# Reshaping a minibinder for an Ltp family lipoprotein

The target is an Ltp family lipoprotein from the Terrabacteria group of bacteria, and the sequence used here may be a single domain of it. Its binding site spans several helices and their connecting loops, where methionines and tyrosines lie among charged side chains. The binder is a helical protein of 93 residues.

Target sequence: MANLPTEYKSALNKAYAYSEKMAMSKMGLYNQLTSEYGEKFSPEAAQYAIDNVKADWNSNTLIKARKYQDSMSMSPEAIRDQLTSEYGEKFTQEEADYAIQNLN

Starting binder: MKLTVEEIVERLLEKVEKIAGENVEDARGVLLFLYGKSDVATELAEEKGEDLLEFVEKLAKIKVESAKEKGEDYEKIKEILKKAFAELKEELK

The predicted pose of the binder on its target:
């Protein structure tokens, strides 16, 4: 990381914070980092951050699935749809499969 | 007495469910996404010195802004959510 721009380091730090605190998907994290309503990082800094954050995306997906089940009483099929949808969490299909398989 | 993020979302869901149409499902998806952030949204709003309802609305705008396609459905979803937030703000005056 010897010549990494400061903005890239800042974006990566925020990526870790959002990933841990909000259990976000990779694409949700990118949107949080770049949005004028969010952190306003450049697309390049945000892309670096999501490519380099060492997040457990499967764990994040399961955390969200459990929240939807426990807090919203959603069925597994409704949770799958919410986890992967364009206007929902934007987790991958493989991540959603993992989460649904591990729900109680 | 201030609403929690969960209560804000539940009130918004009620308003959106009264609107007919296909785009209601996607607008509901945005609101459920906000519910998924409820654990930390209050803390983040306080750290930024922002009103909670305004902060939650910003999160909704981030989510809608993330849409891959920005055509007619996107515009309808924006209007549905804008109307729901406006109605909630009016109720809280």
């Amino acid at each position: 990381m010897a010549n990494l721009p400061t903005e890239y380091k800042s974006a990566l730090n925020k990526a870790y914070a959002y990933s841990e605190k909000m259990a976000m998907s990779k694409m949700g994290l990118y949107n949080q980092l770049t949005s004028e309503y969010g952190e306003k990082f450049s697309p390049e800094a945000a892309q670096y951050a999501i490519d380099n954050v060492k997040a457990d995306w499967n764990s994040n997906t399961l955390i969200k699935a459990r929240k939807y089940q426990d807090s919203m009483s959603m069925s597994p099929e409704a949770i799958r749809d919410q986890l992967t949808s364009e206007y929902g969490e934007k987790f991958t299909q493989e991540e959603a499969d993992y989460a649904i398989q591990n729900l109680n | 007495m201030k609403l929690t993020v969960e209560e804000i979302v539940e009130r918004l869901l009620e308003k959106v469910e009264k609107i007919a149409g296909e785009n209601v499902e996607d607008a509901r998806g945005v609101l459920l996404f906000l519910y998924g952030k409820s654990d930390v949204a209050t803390e983040l709003a306080e750290e930024k010195g922002e009103d909670l309802l305004e902060f939650v609305e910003k999160l909704a705008k981030i989510k809608v802004e993330s849409a891959k396609e920005k055509g007619e459905d996107y515009e309808k979803i924006k209007e549905i959510l804008k109307k729901a937030f406006a109605e909630l703000k009016e109720e809280l005056k």

Every structure and outcome below is a computer prediction, and none comes from a laboratory measurement.

At the start, binder helix 2 runs past the target's Lys64, Lys67, Tyr68 and Met72, while helix 4 meets the target's Asn31 to Gly38 and its loop from Glu86 to Lys90. Each round makes one mutation in the running best, initially the starting binder, and compares the result with it.

## Round 1: K68R

Binder Lys68, in helix 4, makes a backbone hydrogen bond to the target's Glu86. Arginine keeps its positive charge but spreads it over a broader group.

Predicted binding is essentially unchanged, and the starting binder remains the running best. Arg68 keeps the bond and also rests against Glu86, to no evident benefit. A bond made through the backbone probably depends little on which of these similar side chains is present.

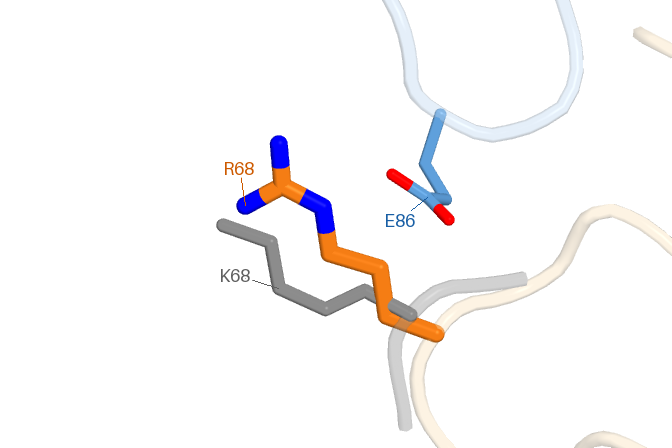
K68R beside target Glu86, with the old side chain in gray, the new one in orange and target residues in blue. Dashes in these pictures mark polar contacts in a single prediction; the text follows the consensus of the predictions, so the two can differ.

## Round 2: G36S

Gly36, in binder helix 2, has no side chain and touches the target through a backbone hydrogen bond to Lys64. Serine adds a small arm ending in a hydroxyl.

Predicted binding is greatly improved, and G36S is carried forward. Ser36 hydrogen-bonds to the target's Lys64 and Glu89 and sits against its Tyr68. A hydroxyl can both give and accept hydrogen bonds, which likely suits a tight space between opposite charges. Contacts also shift along the target's loop: binder Ala67 and Lys70 now touch Glu86, and Glu72 gains a backbone bond to Tyr87, while Val30 loses one.

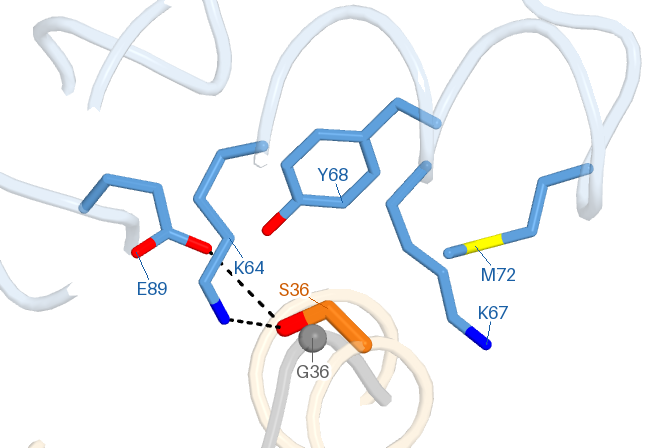
G36S among target Lys64, Lys67, Tyr68, Met72 and Glu89.

## Round 3: E10N

Glu10 sits in binder helix 1 and has no lasting contact with the target. Asparagine shortens it and removes its charge.

The mutation is predicted to be harmful and is dropped. Asn10 does not reach the target either, though a salt bridge between binder Glu43 and target Lys21 disappears. The contacts offer no clear explanation. Asparagine is a poorer helix former than glutamate, so the cost may lie within the binder.

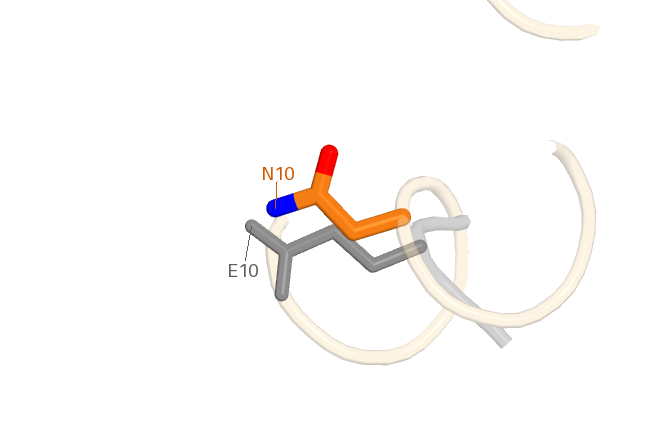
E10N, with no target residue near enough to be drawn.

## Round 4: Y35W

In the running best, Tyr35 of helix 2 lies against the target's Met72. Tryptophan offers a larger aromatic surface.

Predicted binding is sharply reduced, so tyrosine stays. Trp35 spreads over the target's Lys67, Tyr68, Ser71 and Met72, but binder Glu43 and Lys48 lose their salt bridges to target Lys21 and Glu39. The bulkier ring may nudge the binder out of its fit. More local contact need not make a better interface.

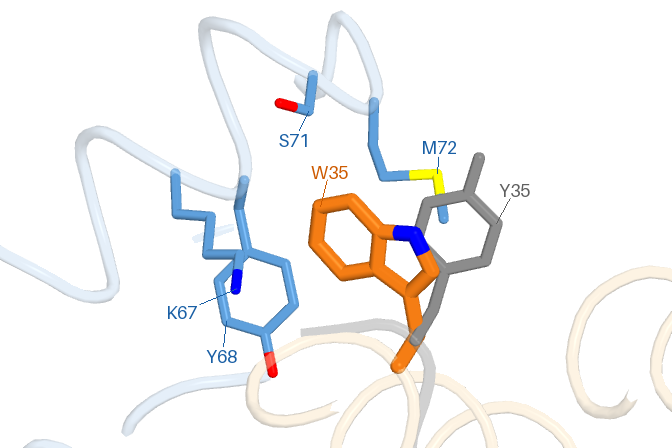
Y35W with target Lys67, Tyr68, Ser71 and Met72.

## Round 5: Y74N

Binder Tyr74, in helix 5, forms a backbone hydrogen bond to the target's Tyr87. The mutation trades its ring for a short amide.

The change is predicted to be very harmful and is not kept. Asn74 still touches Tyr87 and hydrogen-bonds to it, but binder Glu72 loses its backbone bond to that residue, and Ala67 leaves target Glu86. The tyrosine ring may help hold this part of the binder in shape.

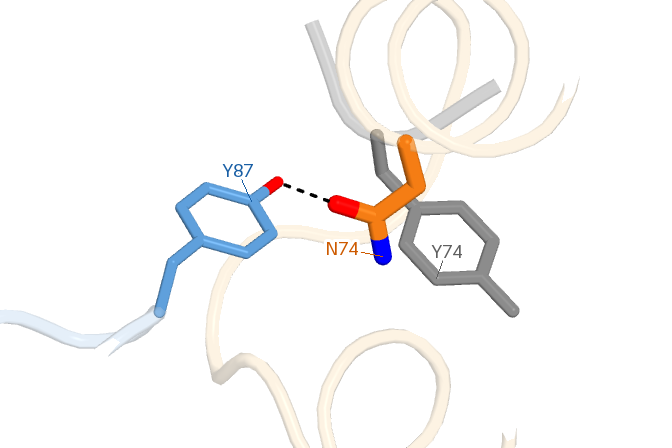
Y74N next to target Tyr87.

## Round 6: K70M

Lys70, in the binder loop after helix 4, leans on the target's Glu86. Methionine is similarly long but uncharged.

Predicted binding is reduced, and the running best stands. Met70 touches both Glu86 and Tyr87, while the distant salt bridge from binder Glu43 is lost. Lysine plausibly suits an acidic neighbour better, even without forming a salt bridge to it.

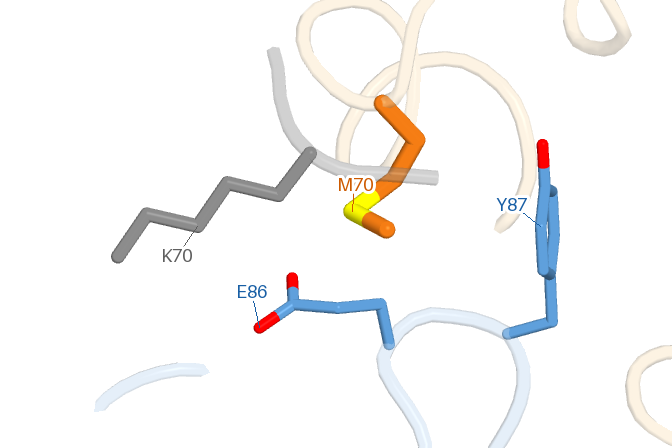
K70M beside target Glu86 and Tyr87.

## Round 7: K63Q

Binder Lys63, in helix 4, lies along the target's Tyr87 and Gly88 and hydrogen-bonds to the Gly88 backbone. Glutamine can also donate hydrogen bonds, but is shorter and neutral.

This mutation reduces predicted binding and is set aside. Gln63 bonds to the backbone of both Tyr87 and Gly88, yet binder Ala67 and Lys70 lose touch with Glu86. Lysine's slender chain and charged tip may seat this loop better than an amide does.

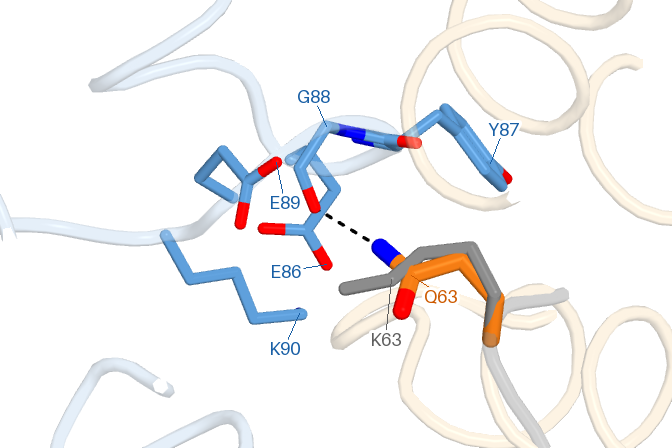
K63Q against the target loop from Glu86 to Lys90.

## Round 8: D26T

Asp26, in binder helix 2, rests against the target's Tyr87. Threonine removes the charge and adds a branch close to the backbone.

A large reduction in binding is predicted, so aspartate remains. Thr26 still touches Tyr87, and the small shifts elsewhere hardly account for the result. One possibility is that the branched side chain sits poorly in this helix.

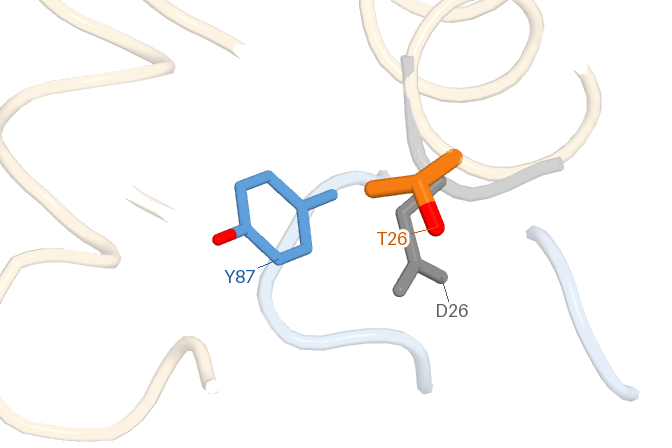
D26T alongside target Tyr87.

## Round 9: K63E

Here binder Lys63, which contacts the target's Tyr87 and Gly88, has its charge reversed.

Glutamate is predicted to be harmful, and lysine is retained. Glu63 keeps those contacts and adds a salt bridge to target Lys90. However, binder Ser66 loses its backbone bond to Lys90, Glu72 loses its bond to Tyr87, and Ala67 parts from Glu86. The new charge pair appears to come at the expense of the surrounding fit.

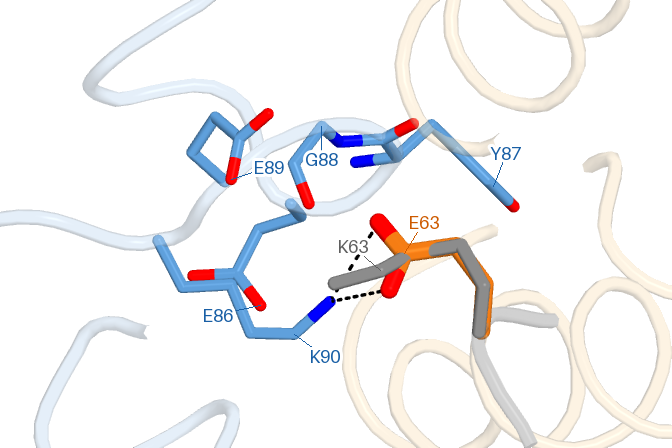
K63E with target Glu86, Tyr87, Gly88, Glu89 and Lys90.

## Round 10: V30W

Val30, in helix 2, is another binder residue that touches the target's Tyr87. Tryptophan puts a much larger group in its place.

Predicted binding is strongly reduced, and the mutation is discarded. Trp30 contacts Tyr87 and bonds to it backbone to backbone, but binder Glu72 and Tyr74 both lose their bonds to that tyrosine. The big ring probably crowds a space that several binder segments share.

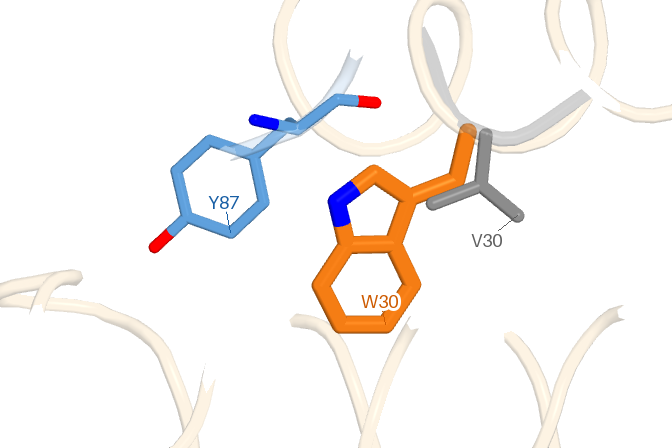
V30W next to target Tyr87.

## Round 11: K63R

Arginine now replaces binder Lys63, preserving the positive charge beside the target's Tyr87 and Gly88.

The swap is predicted to be very harmful, leaving the running best as it is. Arg63 keeps the Tyr87 contact and the hydrogen bond to the Gly88 backbone, but no longer lies snugly on Gly88. That modest difference does not fully explain the loss. Charge alone is evidently not enough, and the width of the tip may matter.

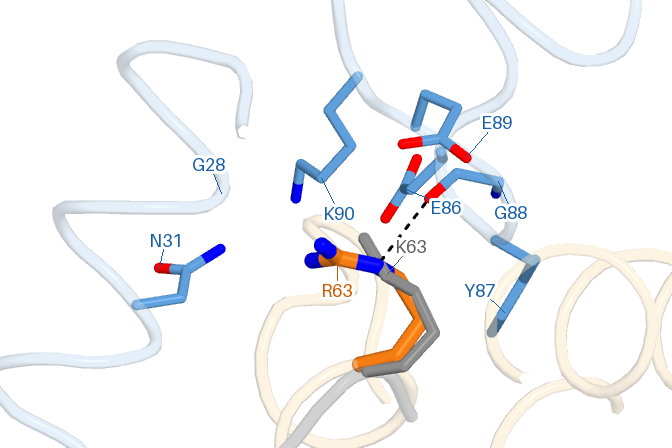
K63R near target Gly28, Asn31 and the loop from Glu86 to Lys90.

## Round 12: L32E

Binder Leu32, in helix 2, makes a hydrophobic contact with the target's Met74. Glutamate brings a negative charge to this spot.

Predicted binding is severely reduced, and leucine stays. The mutant cannot be placed on the target with confidence, so no new contacts can be assigned. A likely cause is the cost of stripping water from a carboxylate beside a methionine, which cannot offset its charge.

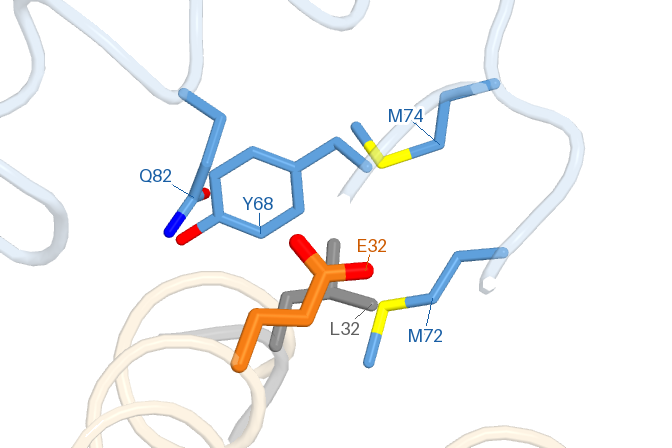
L32E with target Tyr68, Met72, Met74 and Gln82, in an uncertain placement.

## Round 13: Y35F

Binder Tyr35, whose ring meets the target's Met72, loses only its hydroxyl in this round.

Predicted binding is reduced, so the mutation is not adopted. Phe35 keeps the Met72 contact, while the salt bridge from binder Glu43 to target Lys21 goes missing. Nothing in the local contacts explains the hydroxyl's value. Taken with Y35W, the result suggests that both tyrosine's size and its polar edge suit this position.

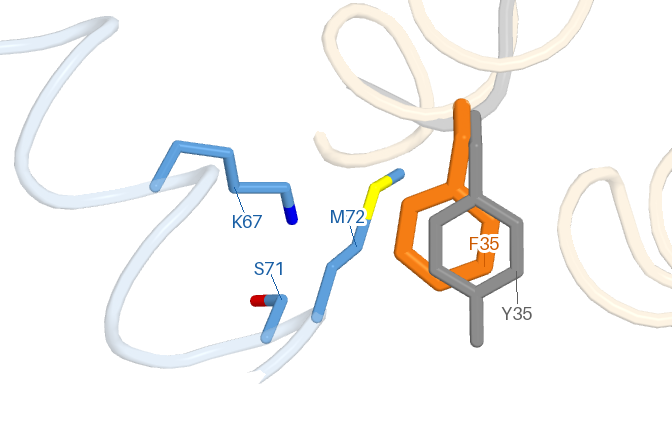
Y35F beside target Lys67, Ser71 and Met72.

## Round 14: K63F

Phenylalanine replaces binder Lys63, setting a nonpolar ring against the target's Tyr87 and Gly88.

The prediction is a steep reduction in binding, and lysine is kept. Phe63 touches Tyr87, Gly88 and Lys90, but its ring cannot hydrogen-bond to the Gly88 backbone. Since glutamine, glutamate and arginine keep that bond and also fare worse, the position seems to favor lysine's particular combination of reach, slimness and charge.

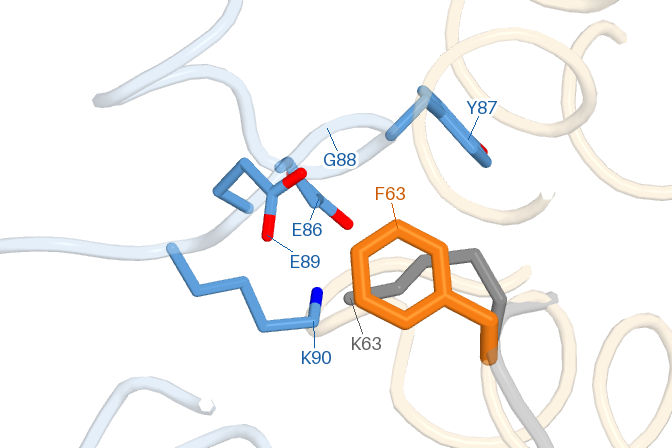
K63F against target residues Glu86 to Lys90.

## Round 15: L59N

Leu59, in binder helix 4, only grazes the target's Met22 and Gln32. Asparagine is of similar size but polar.

This change is predicted to be highly harmful and is rejected. Asn59 makes no consistent target contact, and the binder settles in a different pose. Leucine may support the packing of the binder's own helices, which would make it more important than its light target contact suggests.

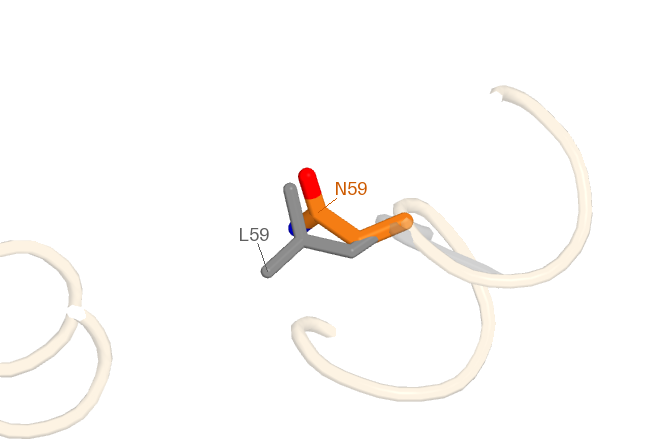
L59N with the old binder overlaid on the new pose, and no target residue close enough to be drawn.

## Round 16: K37Q

Binder Lys37, in helix 2, lies against the target's Met22 and hydrogen-bonds to its backbone. Its positive charge also sits close to that of target Lys64. Glutamine is a neutral hydrogen-bond donor.

Predicted binding is improved, and K37Q joins G36S in the running best. Gln37 keeps both interactions with Met22 without the like-charge pairing, so relief of repulsion is the likely reason. Binder Val30 also regains its backbone bond to target Tyr87. The Glu43 salt bridge is lost here too, which suggests that its loss alone does not explain the earlier setbacks.

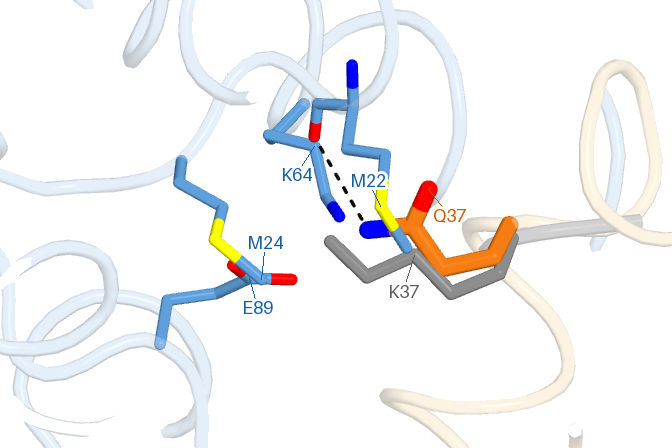
K37Q among target Met22, Met24, Lys64 and Glu89.

## Round 17: V40L

Val40, in the binder loop after helix 2, touches the target's Lys21. Leucine extends the hydrophobic side chain by a carbon.

Predicted binding is greatly reduced, so valine remains. Leu40 reaches target Met22 as well as Lys21, but binder Gln37 loses its bond to the Met22 backbone, and Leu59 loses its contact with that methionine. The longer side chain seems to displace neighbours that already fit well.

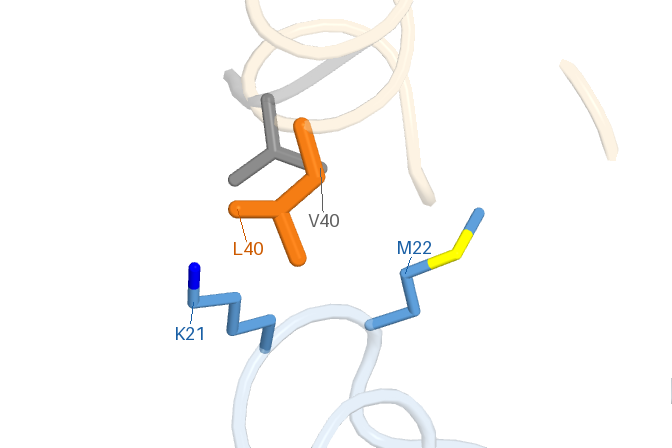
V40L with target Lys21 and Met22.

## Round 18: L44Q

Binder Leu44, in helix 3, sits against the target's Met22. Glutamine swaps its nonpolar end for an amide.

The mutation is predicted to be very harmful and is left out. Gln44 only brushes Met22, and again the Gln37 hydrogen bond and the Leu59 contact disappear. Leucine probably completes a hydrophobic cradle for the methionine that a polar group cannot maintain.

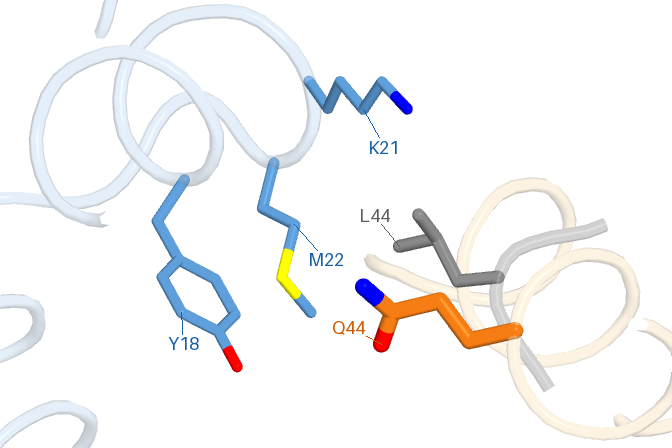
L44Q near target Tyr18, Lys21 and Met22.

## The resulting design

The best design overall carries G36S and K37Q. Its predicted binding is greatly improved over the start, and its interface is modelled with confidence.

Final binder: MKLTVEEIVERLLEKVEKIAGENVEDARGVLLFLYSQSDVATELAEEKGEDLLEFVEKLAKIKVESAKEKGEDYEKIKEILKKAFAELKEELK

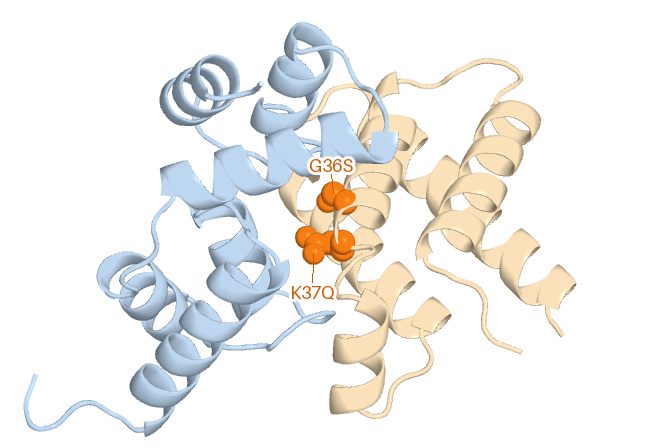
The final complex, with the target in pale blue, the binder in pale orange and the side chains changed by G36S and K37Q as orange spheres.

## What this target wants from a binder

The predictions favor carefully sized polar residues near the target's Lys64. At binder position 36, a small hydroxyl links Lys64 and Glu89. At position 37, a neutral donor bonds to the Met22 backbone without facing Lys64 with another positive charge.

They favor nonpolar surfaces against the target's methionines: binder Leu44 and Leu59 around Met22, with compact Val40 nearby, Leu32 against Met72 and Met74, and the ring of Tyr35 against Met72. At the target's Glu86 to Lys90 loop, they favor Asp26, a small Val30, lysines at 63 and 70, and Tyr74, while position 68 accepts lysine or arginine. Binder Ser38 and Asp39 also engage target Lys67, and Ile62 lies on the patch from Asn31 to Tyr37, though these positions are untested.

The changes to avoid, by these predictions, are polar or charged replacements for the leucines and extra bulk at positions 30, 35 and 40. A new contact is worth having only if the neighbouring ones survive it.